Mutating an antibody Fv against a winged helix-turn-helix protein

The target was a winged helix-turn-helix domain-containing protein from Haloferacaceae, possibly just one domain of it.

Target sequence: MDKAFLNPKTVQILISLTGGTSYANEISTTVDCTYSHTVRILQKLEENGLVEGEKEGRKKNYKLTDEGQERAEALVNFLEAGGENQS

The binder was an antibody Fv, starting as: VH: QVQLQESGAEVMKPGASVKISCKATGYTLILNFIEWVKQRPGHGLEWIGEINRNNGKTYYNEKFKGKATFTADTSSNTAYMQLSSLTSEDSAVYYCARLLVSRAYWGQGTTLTVSS VL: DIELTQSPATLSVTPGDSVSLSCRASQSIGSDVHWYQQKSHESPRLLIKYTKKLASGIPSRFSGSGSGTDFTLSINSVETEDFGMYFCQQKENPRLTFGGGTKLEIK

Predicted structure:
């Protein structure tokens, strides 16, 4: 595969999409990342089936796929387990 | 463990300002945003807005622009909400929260009473 | 902006009754509605995510259904610890929206 999942910005993007939708410009502001880098990460996540985008005029609205929701939840659980004794 | 601890209850006069704090403990990647939520007695939850604790950027619900101001201090892991020009309509419980759908973290709430 | 309208505002029931709470969105939000429970003098807690997925530790008597604009939270055989407020919520970044709430109270 690739190293996209080892990138802190990729983790932040996945977590930021939990529960709702977001445009790439909002995501780039959320994770404090350039627009072009953000789009590059989103494209990789789409290629891996974790994110889907729907074109709305000139903008693309992104959300997690079912697999993306599972991965984002696993990431949150992993990060919490590092500081908490939970399964 | 991820926790949000708010400052204590406040009793204020109309026209004053108040600053409510929200101290975060836990992983910063999970708590990179703090949401603020208002709940008046017998009413629902109203989202006031959010602050990105990493870069200080804020987003306000239009209803609360001019009323609420968010700041954050990364060195103490504390977010703040200032409410200005207080009226009796500002009397409420105020929550800080991190509302990830996989998990939701809520402060214990800060009760604000505005009375003459 | 998206508004969430909950009904009824209050449900008075006896423990053991089964109930359904409604949440209606002003425009389609797919399956991106989430439900919170708030007991008296407590902070809200996450109950159901993505319309029908139970949050960790939530009893199976809770269930959710719906899509698009109409969503339902169901409680099969209400227990005494279930009384309190129930809120639906949606997220279109950066904005969060809560419904006005349904109070579940003892008859």

The site included a helical stretch bearing Gln12, Ile15 and Ser16, the loop from Thr18 to Tyr23, and a helix bearing Glu26, Thr29 and Thr30. It extended to Lys63 on a strand, the helical face from Gln69 to Glu80, and the tail beyond.

Binder residues carry H: or L: for the heavy or light chain, and target residues have no prefix. Numbering is sequential along each chain and follows no antibody scheme. Each variant was compared with the best design so far, called the reference. All structures and changes in binding came from computation, not measurement.

1. For the L:Glu92Ser variant, the predicted strength of binding stayed about the same. In CDR-L3, the glutamate had only grazed Thr21 and Tyr23, and serine just reached Thr21. The acidic side chain apparently contributed little, and the starting design remained the reference.

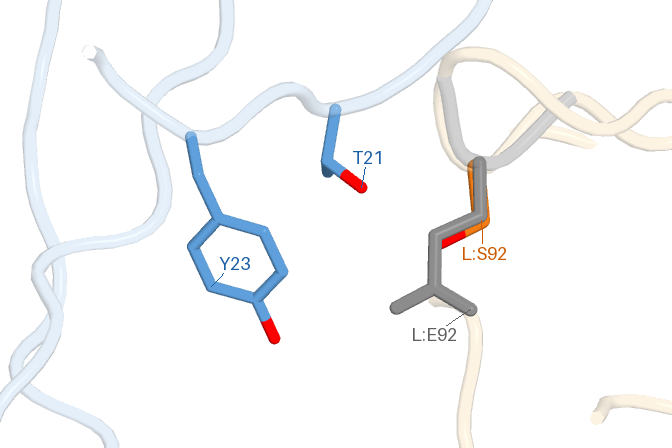
L:Glu92Ser beside Thr21 and Tyr23, with the old side chain gray, the new one orange and target residues blue. Only one of the repeated predictions is pictured each time, with dashes for its possible hydrogen bonds; only those that persist from model to model count as bonds in the text.

2. The binder was changed by H:Asn52Gly/H:Asn55Asp/L:Lys91Leu, and the predicted outcome was a steep decline in binding. In CDR-H2, H:Asn52 had hydrogen-bonded to the Thr30 backbone while H:Asn55 brushed Thr29. L:Lys91 in CDR-L3 had bonded to the backbone of Ser16, Thr18 and Thr21. Losing side-chain hydrogen bonds may have mattered, but the variant could not be placed reliably, and no mutation could be blamed alone.

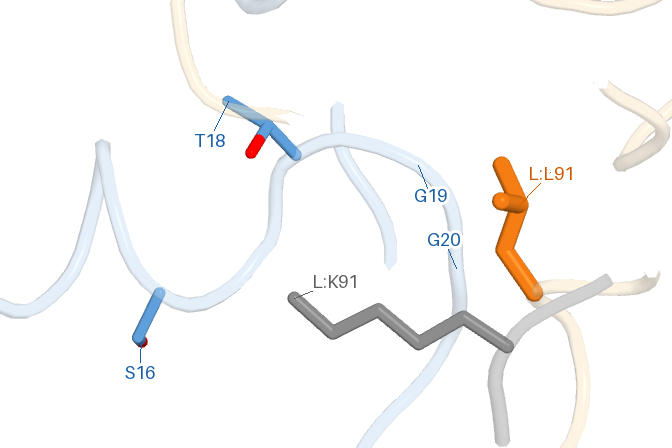
L:Lys91Leu laid onto the reference pose, with Ser16, Thr18, Gly19 and Gly20.

3. For the L:Lys53Ala variant, the interface was predicted to bind worse. This CDR-L2 lysine had donated a hydrogen bond to Gln69, which the methyl group of alanine cannot do. That loss was a plausible cause, though no dependable structure emerged to check it.

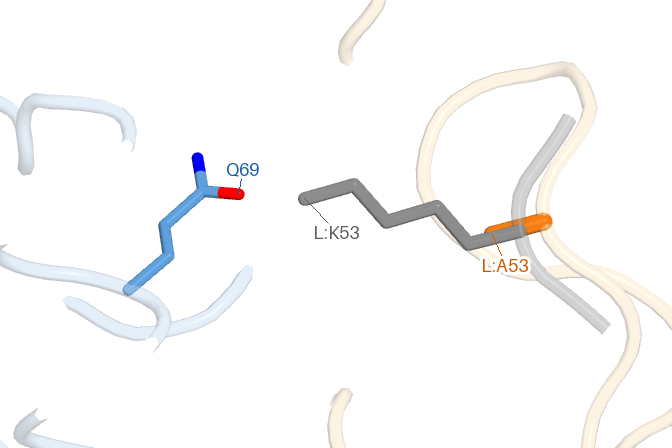
L:Lys53Ala shown with Gln69.

4. When L:Tyr50Arg was introduced, predicted binding weakened sharply. The CDR-L2 tyrosine had lain against Gly19 and Gln69 and hydrogen-bonded to the Gly19 backbone. Glycine leaves its backbone exposed, a good surface for a flat ring. Flexible, charged arginine probably fitted it poorly, though its placement was uncertain.

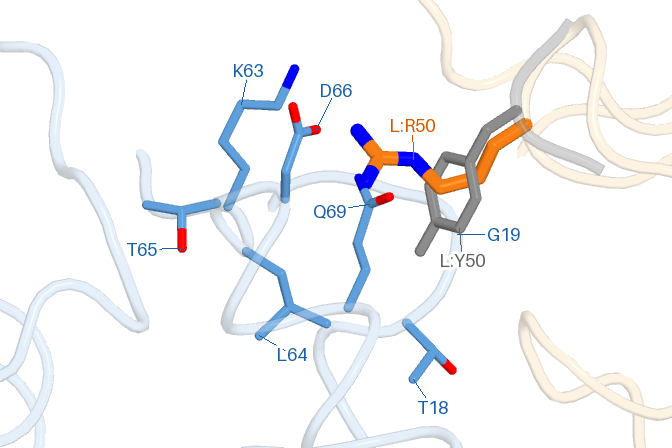
L:Tyr50Arg laid onto the reference pose, among residues including Gly19, Lys63 and Gln69.

5. The binder was altered by L:Tyr50Asp, and its modelled grip loosened greatly. No convincing arrangement of the complex was found. Aspartate is short and costly to bury, and probably could not cover Gly19 and Gln69. With both charges faring badly, the missing tyrosine seemed the likelier common cause.

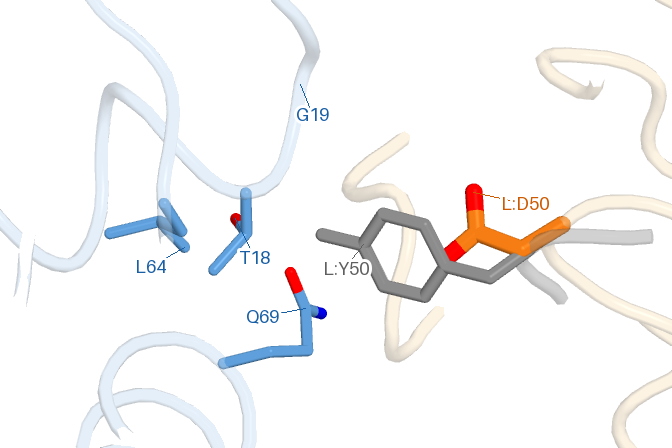
L:Tyr50Asp with Thr18, Gly19, Leu64 and Gln69.

6. The H:Lys57Asp/L:Tyr50Leu/L:Glu92His mutant was predicted to be strongly affinity-reducing. H:Lys57 in CDR-H2 had rested against Thr29, whereas L:Glu92 had hardly engaged the target. The new contacts could not be established. Removing the tyrosine from Gly19 may have sufficed, but the other mutations could also have contributed.

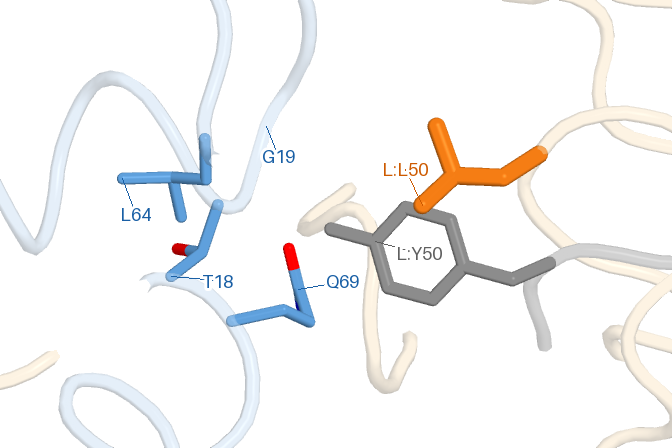
L:Tyr50Leu with Thr18, Gly19, Leu64 and Gln69.

7. For the L:Tyr50Ile variant, the computed strength of binding shrank greatly. Isoleucine is hydrophobic, but has neither a flat face nor a hydroxyl to offer Gly19. Although the binding geometry was unresolved, the result suggested that nonpolar bulk alone could not replace tyrosine.

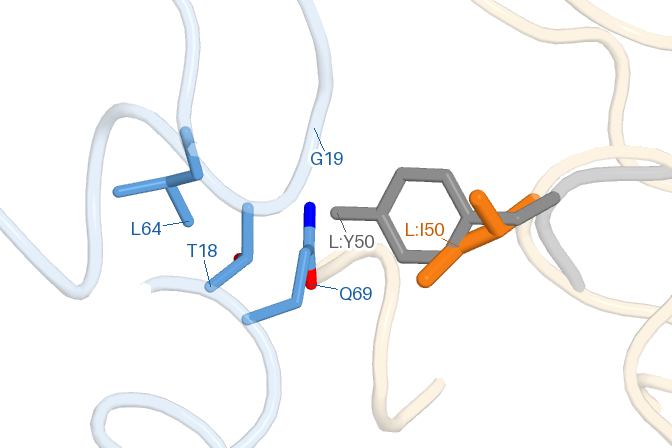
L:Tyr50Ile with Thr18, Gly19, Leu64 and Gln69.

8. The next change was H:Arg103Gln, and the predicted outcome was a large decline in binding. The CDR-H3 arginine had formed a salt bridge with Glu80 and a hydrogen bond with Asn77. Glutamine can hydrogen-bond but is shorter and neutral, so charge or reach probably mattered on this acidic helix. The variant had no trustworthy placement.

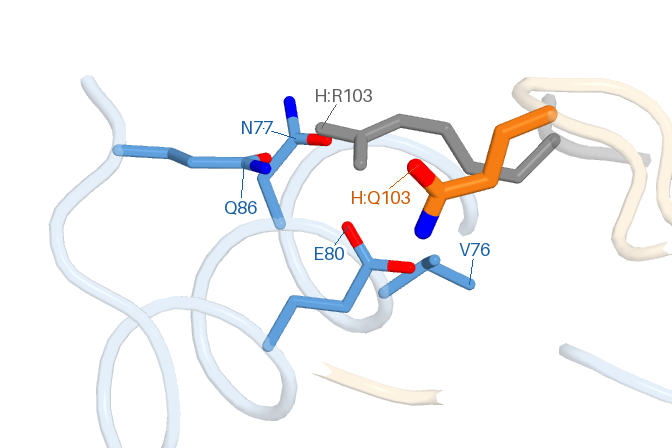
H:Arg103Gln laid onto the reference pose, with Val76, Asn77, Glu80 and Gln86.

9. For the H:Leu29Pro/L:Tyr50Arg/L:Asn93Asp variant, the interface was predicted to bind far worse. H:Leu29 in CDR-H1 had packed against Gln12 and Leu79, and L:Asn93 in CDR-L3 had hydrogen-bonded to the backbone of Ser16 and Thr21. The new geometry was unclear. L:Tyr50Arg had already been very damaging alone, so little could be learned about its companions.

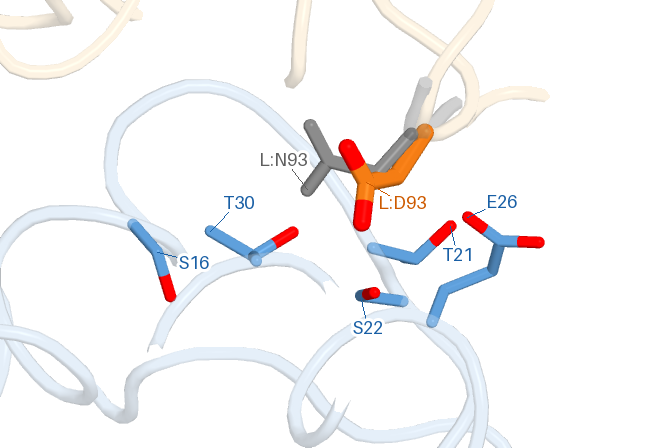
L:Asn93Asp laid onto the reference pose, with neighbors including Ser16, Thr21 and Ser22.

10. When H:Tyr27Leu was introduced, predicted binding stayed about the same. The CDR-H1 tyrosine had contacted Leu79, Glu80, Gly82 and Gly83, hydrogen-bonding to the glycine backbones. Leucine only skimmed Glu80, and the binder sat differently on the target. The tyrosine seemed dispensable, though the new pose may have compensated. The mutation was not kept.

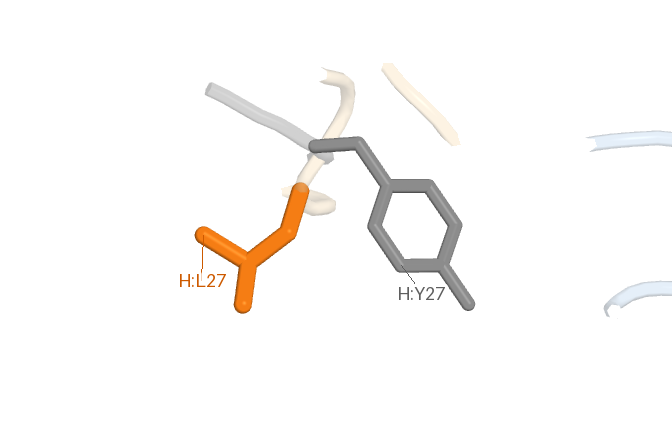
H:Tyr27Leu with the old binder laid onto the new pose and no target residue near enough to draw.

11. The binder was altered by L:Pro94Met, and its predicted grip tightened greatly. In CDR-L3, proline had rested on Glu26, whereas the longer, flexible methionine reached Thr30. The pose shifted, bringing H:Ile30 against Ile15 and H:Leu31 against Gln12 and Ile15, while H:Tyr27 left Leu79 and L:Asn93 stopped packing against Ser22. The gain may have come from methionine itself, a freer backbone or the new hydrophobic packing by CDR-H1. This variant became the reference.

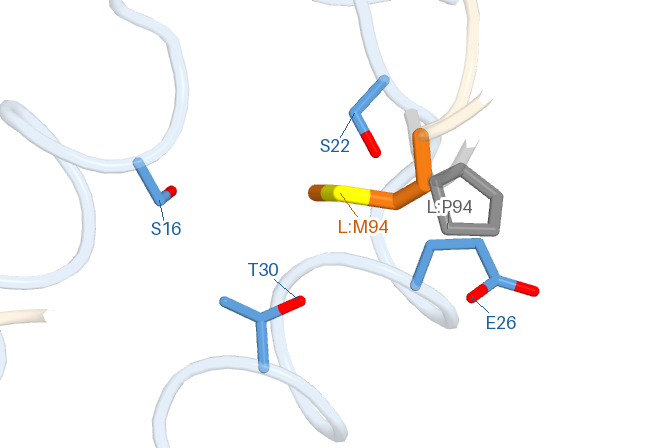
L:Pro94Met with Ser16, Ser22, Glu26 and Thr30.

12. The L:His34Gly mutant was predicted to be strongly affinity-reducing. The CDR-L1 histidine had pressed against Gly19 and hydrogen-bonded to its backbone, while glycine made no lasting contact. The recently gained packing by H:Ile30 and H:Leu31 also disappeared, and contacts formed with Gln12, Thr18 and Leu79 evidently did not compensate. Again, a polar ring beside Gly19 appeared important.

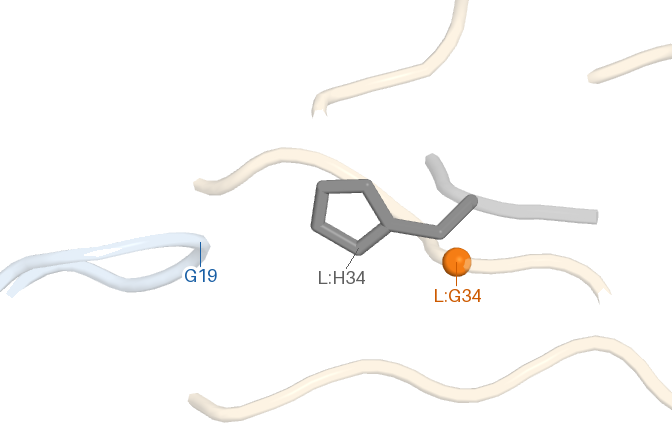
L:His34Gly shown with Gly19.

13. For the H:Ser102Ala variant, the predicted strength of binding persisted. This CDR-H3 position kept its contact with Glu73 and added Val76, while H:Ile30 lost Ile15 and L:Asn93 lost Glu26. The serine hydroxyl seemed unnecessary, but removing it brought no clear benefit, and the reference stood.

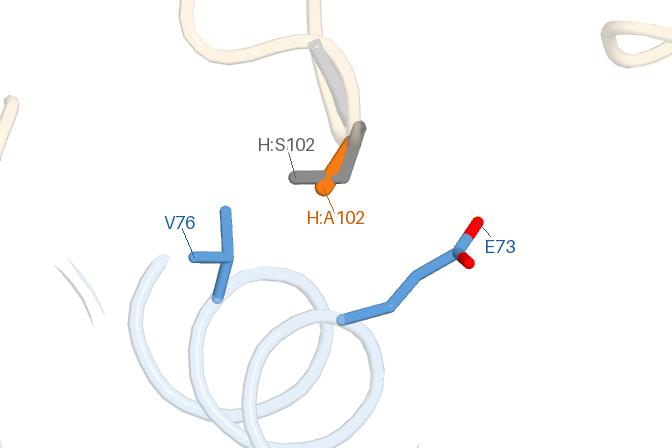
H:Ser102Ala with Glu73 and Val76.

14. The binder was changed by H:Phe33Leu/L:Tyr50Val/L:Asn93Pro, and the computed outcome was a severe decline in binding. Leucine preserved the CDR-H1 contact with Thr30, but valine lost Gly19 and scarcely reached Gln69. Proline, which lacks a backbone NH, still touched Tyr23 but lost the asparagine's hydrogen bonds with Thr21 and Ser22. The pose shifted, and L:Lys53 lost its bond to Gln69. Both light-chain mutations plausibly disturbed recognition of the target loop, though their effects were not separated.

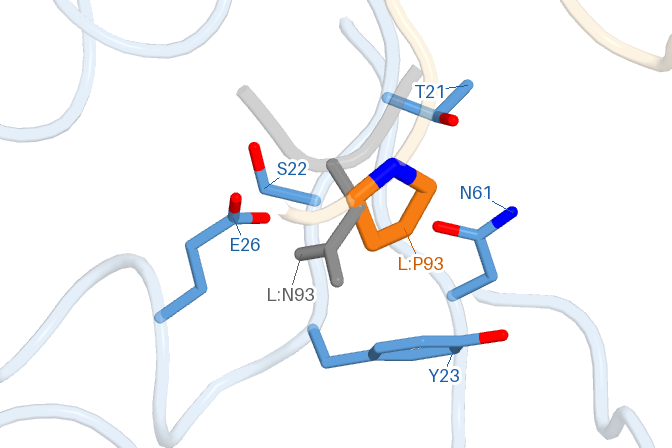
L:Asn93Pro with neighbors including Thr21, Ser22 and Tyr23.

15. For the H:Tyr27Lys/L:Lys49Tyr/L:Lys91Ser variant, the interface was expected to bind far worse. In the reference, H:Tyr27 leaned on Glu80, the framework residue L:Lys49 formed a salt bridge with Glu73, and L:Lys91 only brushed Gly19, Gly20 and Thr21. Losing the salt bridge was a reasonable suspect, but the combined mutations and an unreliable structure left the cause open.

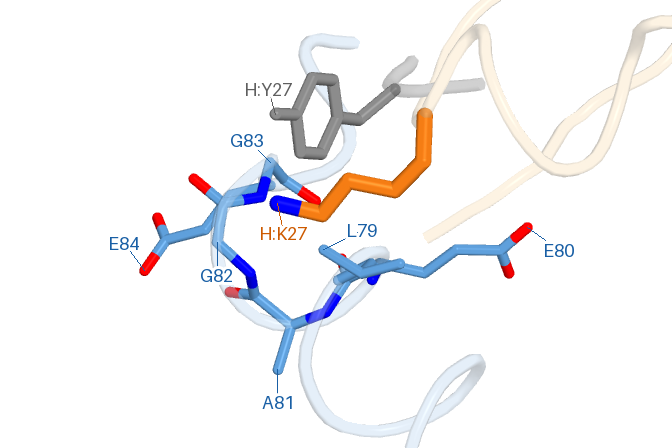
H:Tyr27Lys laid onto the reference pose, with Leu79 through Glu84.

16. When H:Val101Ile was introduced, predicted binding hardly changed. The CDR-H3 valine had lightly touched Thr18 and Gly19. Isoleucine, one carbon larger, settled against Gly19, and H:Arg103 gained a salt bridge with Glu84. These added contacts brought no clear advantage, and the mutation was not carried forward.

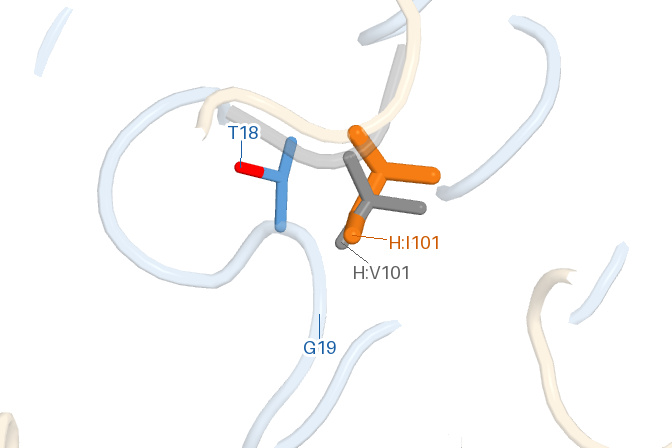
H:Val101Ile with Thr18 and Gly19.

17. The binder was altered by H:Ser102Asp/L:Ser31Ala/L:Glu92Gln, and its modelled grip tightened. Glutamine removed a negative charge near Glu56, possibly easing repulsion. Yet aspartate, which packed against Glu73 and Val76, put a like charge beside Glu73, and the CDR-L1 alanine gave up a faint contact with Thr21. Elsewhere, H:Ile30 gained a backbone hydrogen bond to Gln12, H:Val101 met Thr18 and L:Met94 reached Glu26, while H:Phe33 lost Thr30 and L:Asn93 lost its bond to Ser22. No mutation could be credited alone, and all three passed into the new reference.

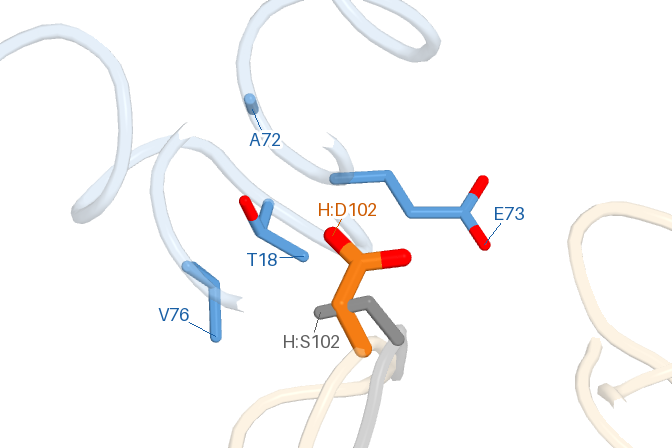
H:Ser102Asp with Thr18, Ala72, Glu73 and Val76.

18. The H:Tyr27Glu/H:Val101Ile/H:Ala104Ser mutant was predicted to be affinity-reducing. H:Tyr27 no longer had a stable contact, and glutamate there just reached Glu80, perhaps unfavorably. In CDR-H3, isoleucine kept valine's packing against Thr18, and serine lost a marginal contact with Gln86. Hydrogen bonds from H:Ile30, H:Asn52 and H:Asn55 to Gln12, Thr30 and Thr29, respectively, disappeared. These losses may have outweighed gains by H:Phe33 and L:Lys91, but the contacts singled out no mutation.

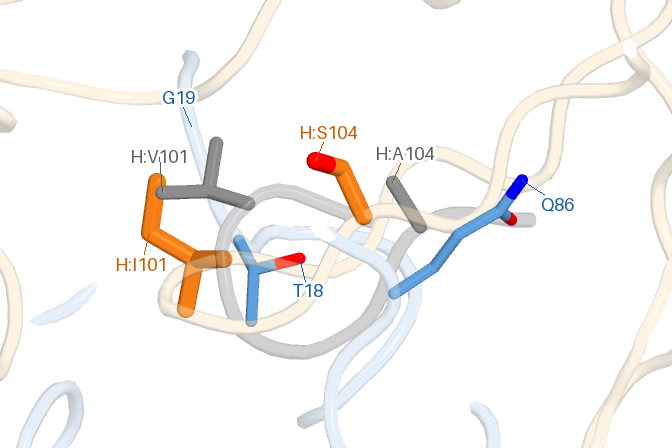
H:Val101Ile and H:Ala104Ser with Thr18, Gly19 and Gln86.

The best design overall was variant 17, carrying H:Ser102Asp/L:Ser31Ala/L:Glu92Gln/L:Pro94Met. It was predicted to bind far better than the starting design, and its interface was modelled with confidence.

Final sequence: VH: QVQLQESGAEVMKPGASVKISCKATGYTLILNFIEWVKQRPGHGLEWIGEINRNNGKTYYNEKFKGKATFTADTSSNTAYMQLSSLTSEDSAVYYCARLLVDRAYWGQGTTLTVSS VL: DIELTQSPATLSVTPGDSVSLSCRASQSIGADVHWYQQKSHESPRLLIKYTKKLASGIPSRFSGSGSGTDFTLSINSVETEDFGMYFCQQKQNMRLTFGGGTKLEIK

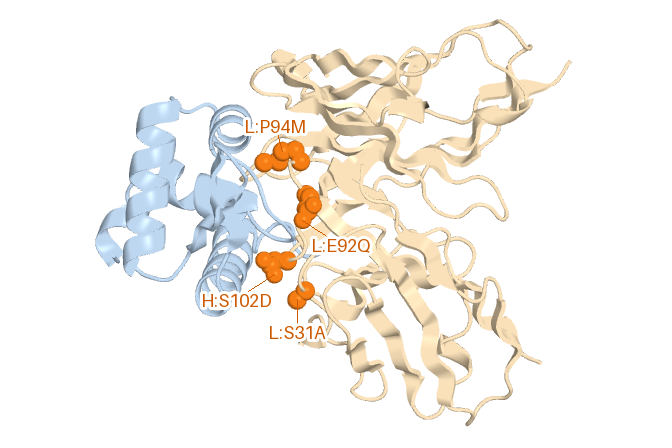
The whole final complex, with the target pale blue, the binder pale orange and side chains that differ from the start as orange spheres.

Against this target, the predictions favored polar rings at L:Tyr50 and L:His34, able both to cover Gly19 and to hydrogen-bond to its backbone. Along the acidic helix they favored long, basic side chains: H:Arg103 by Asn77 and Glu80, L:Lys53 by Gln69 and, less certainly, L:Lys49 by Glu73. In the final model H:Arg98 supplied the salt bridge to Glu80, so the value of H:Arg103 may also lie in its reach and hydrogen bonds.

The clearest predicted gain came from methionine at L:94, beside Glu26 and Thr30, accompanied by hydrophobic packing of H:Ile30 and H:Leu31 around Ile15. The favored design also had H:Asn52, H:Asn55 and L:Asn93 bonded to the target backbone, although none was tested alone. Its neutral L:Gln92 and acidic H:Asp102 were supported only in combination with L:Ala31.

The single mutations tried at H:27, H:101, H:102 and L:92 made little predicted difference. The predictions argued mainly against removing the rings beside Gly19 or shortening and neutralizing the basic residues facing the acidic helix, and more tentatively against giving up hydrogen bonds to the backbone at Thr21, Thr29 and Thr30.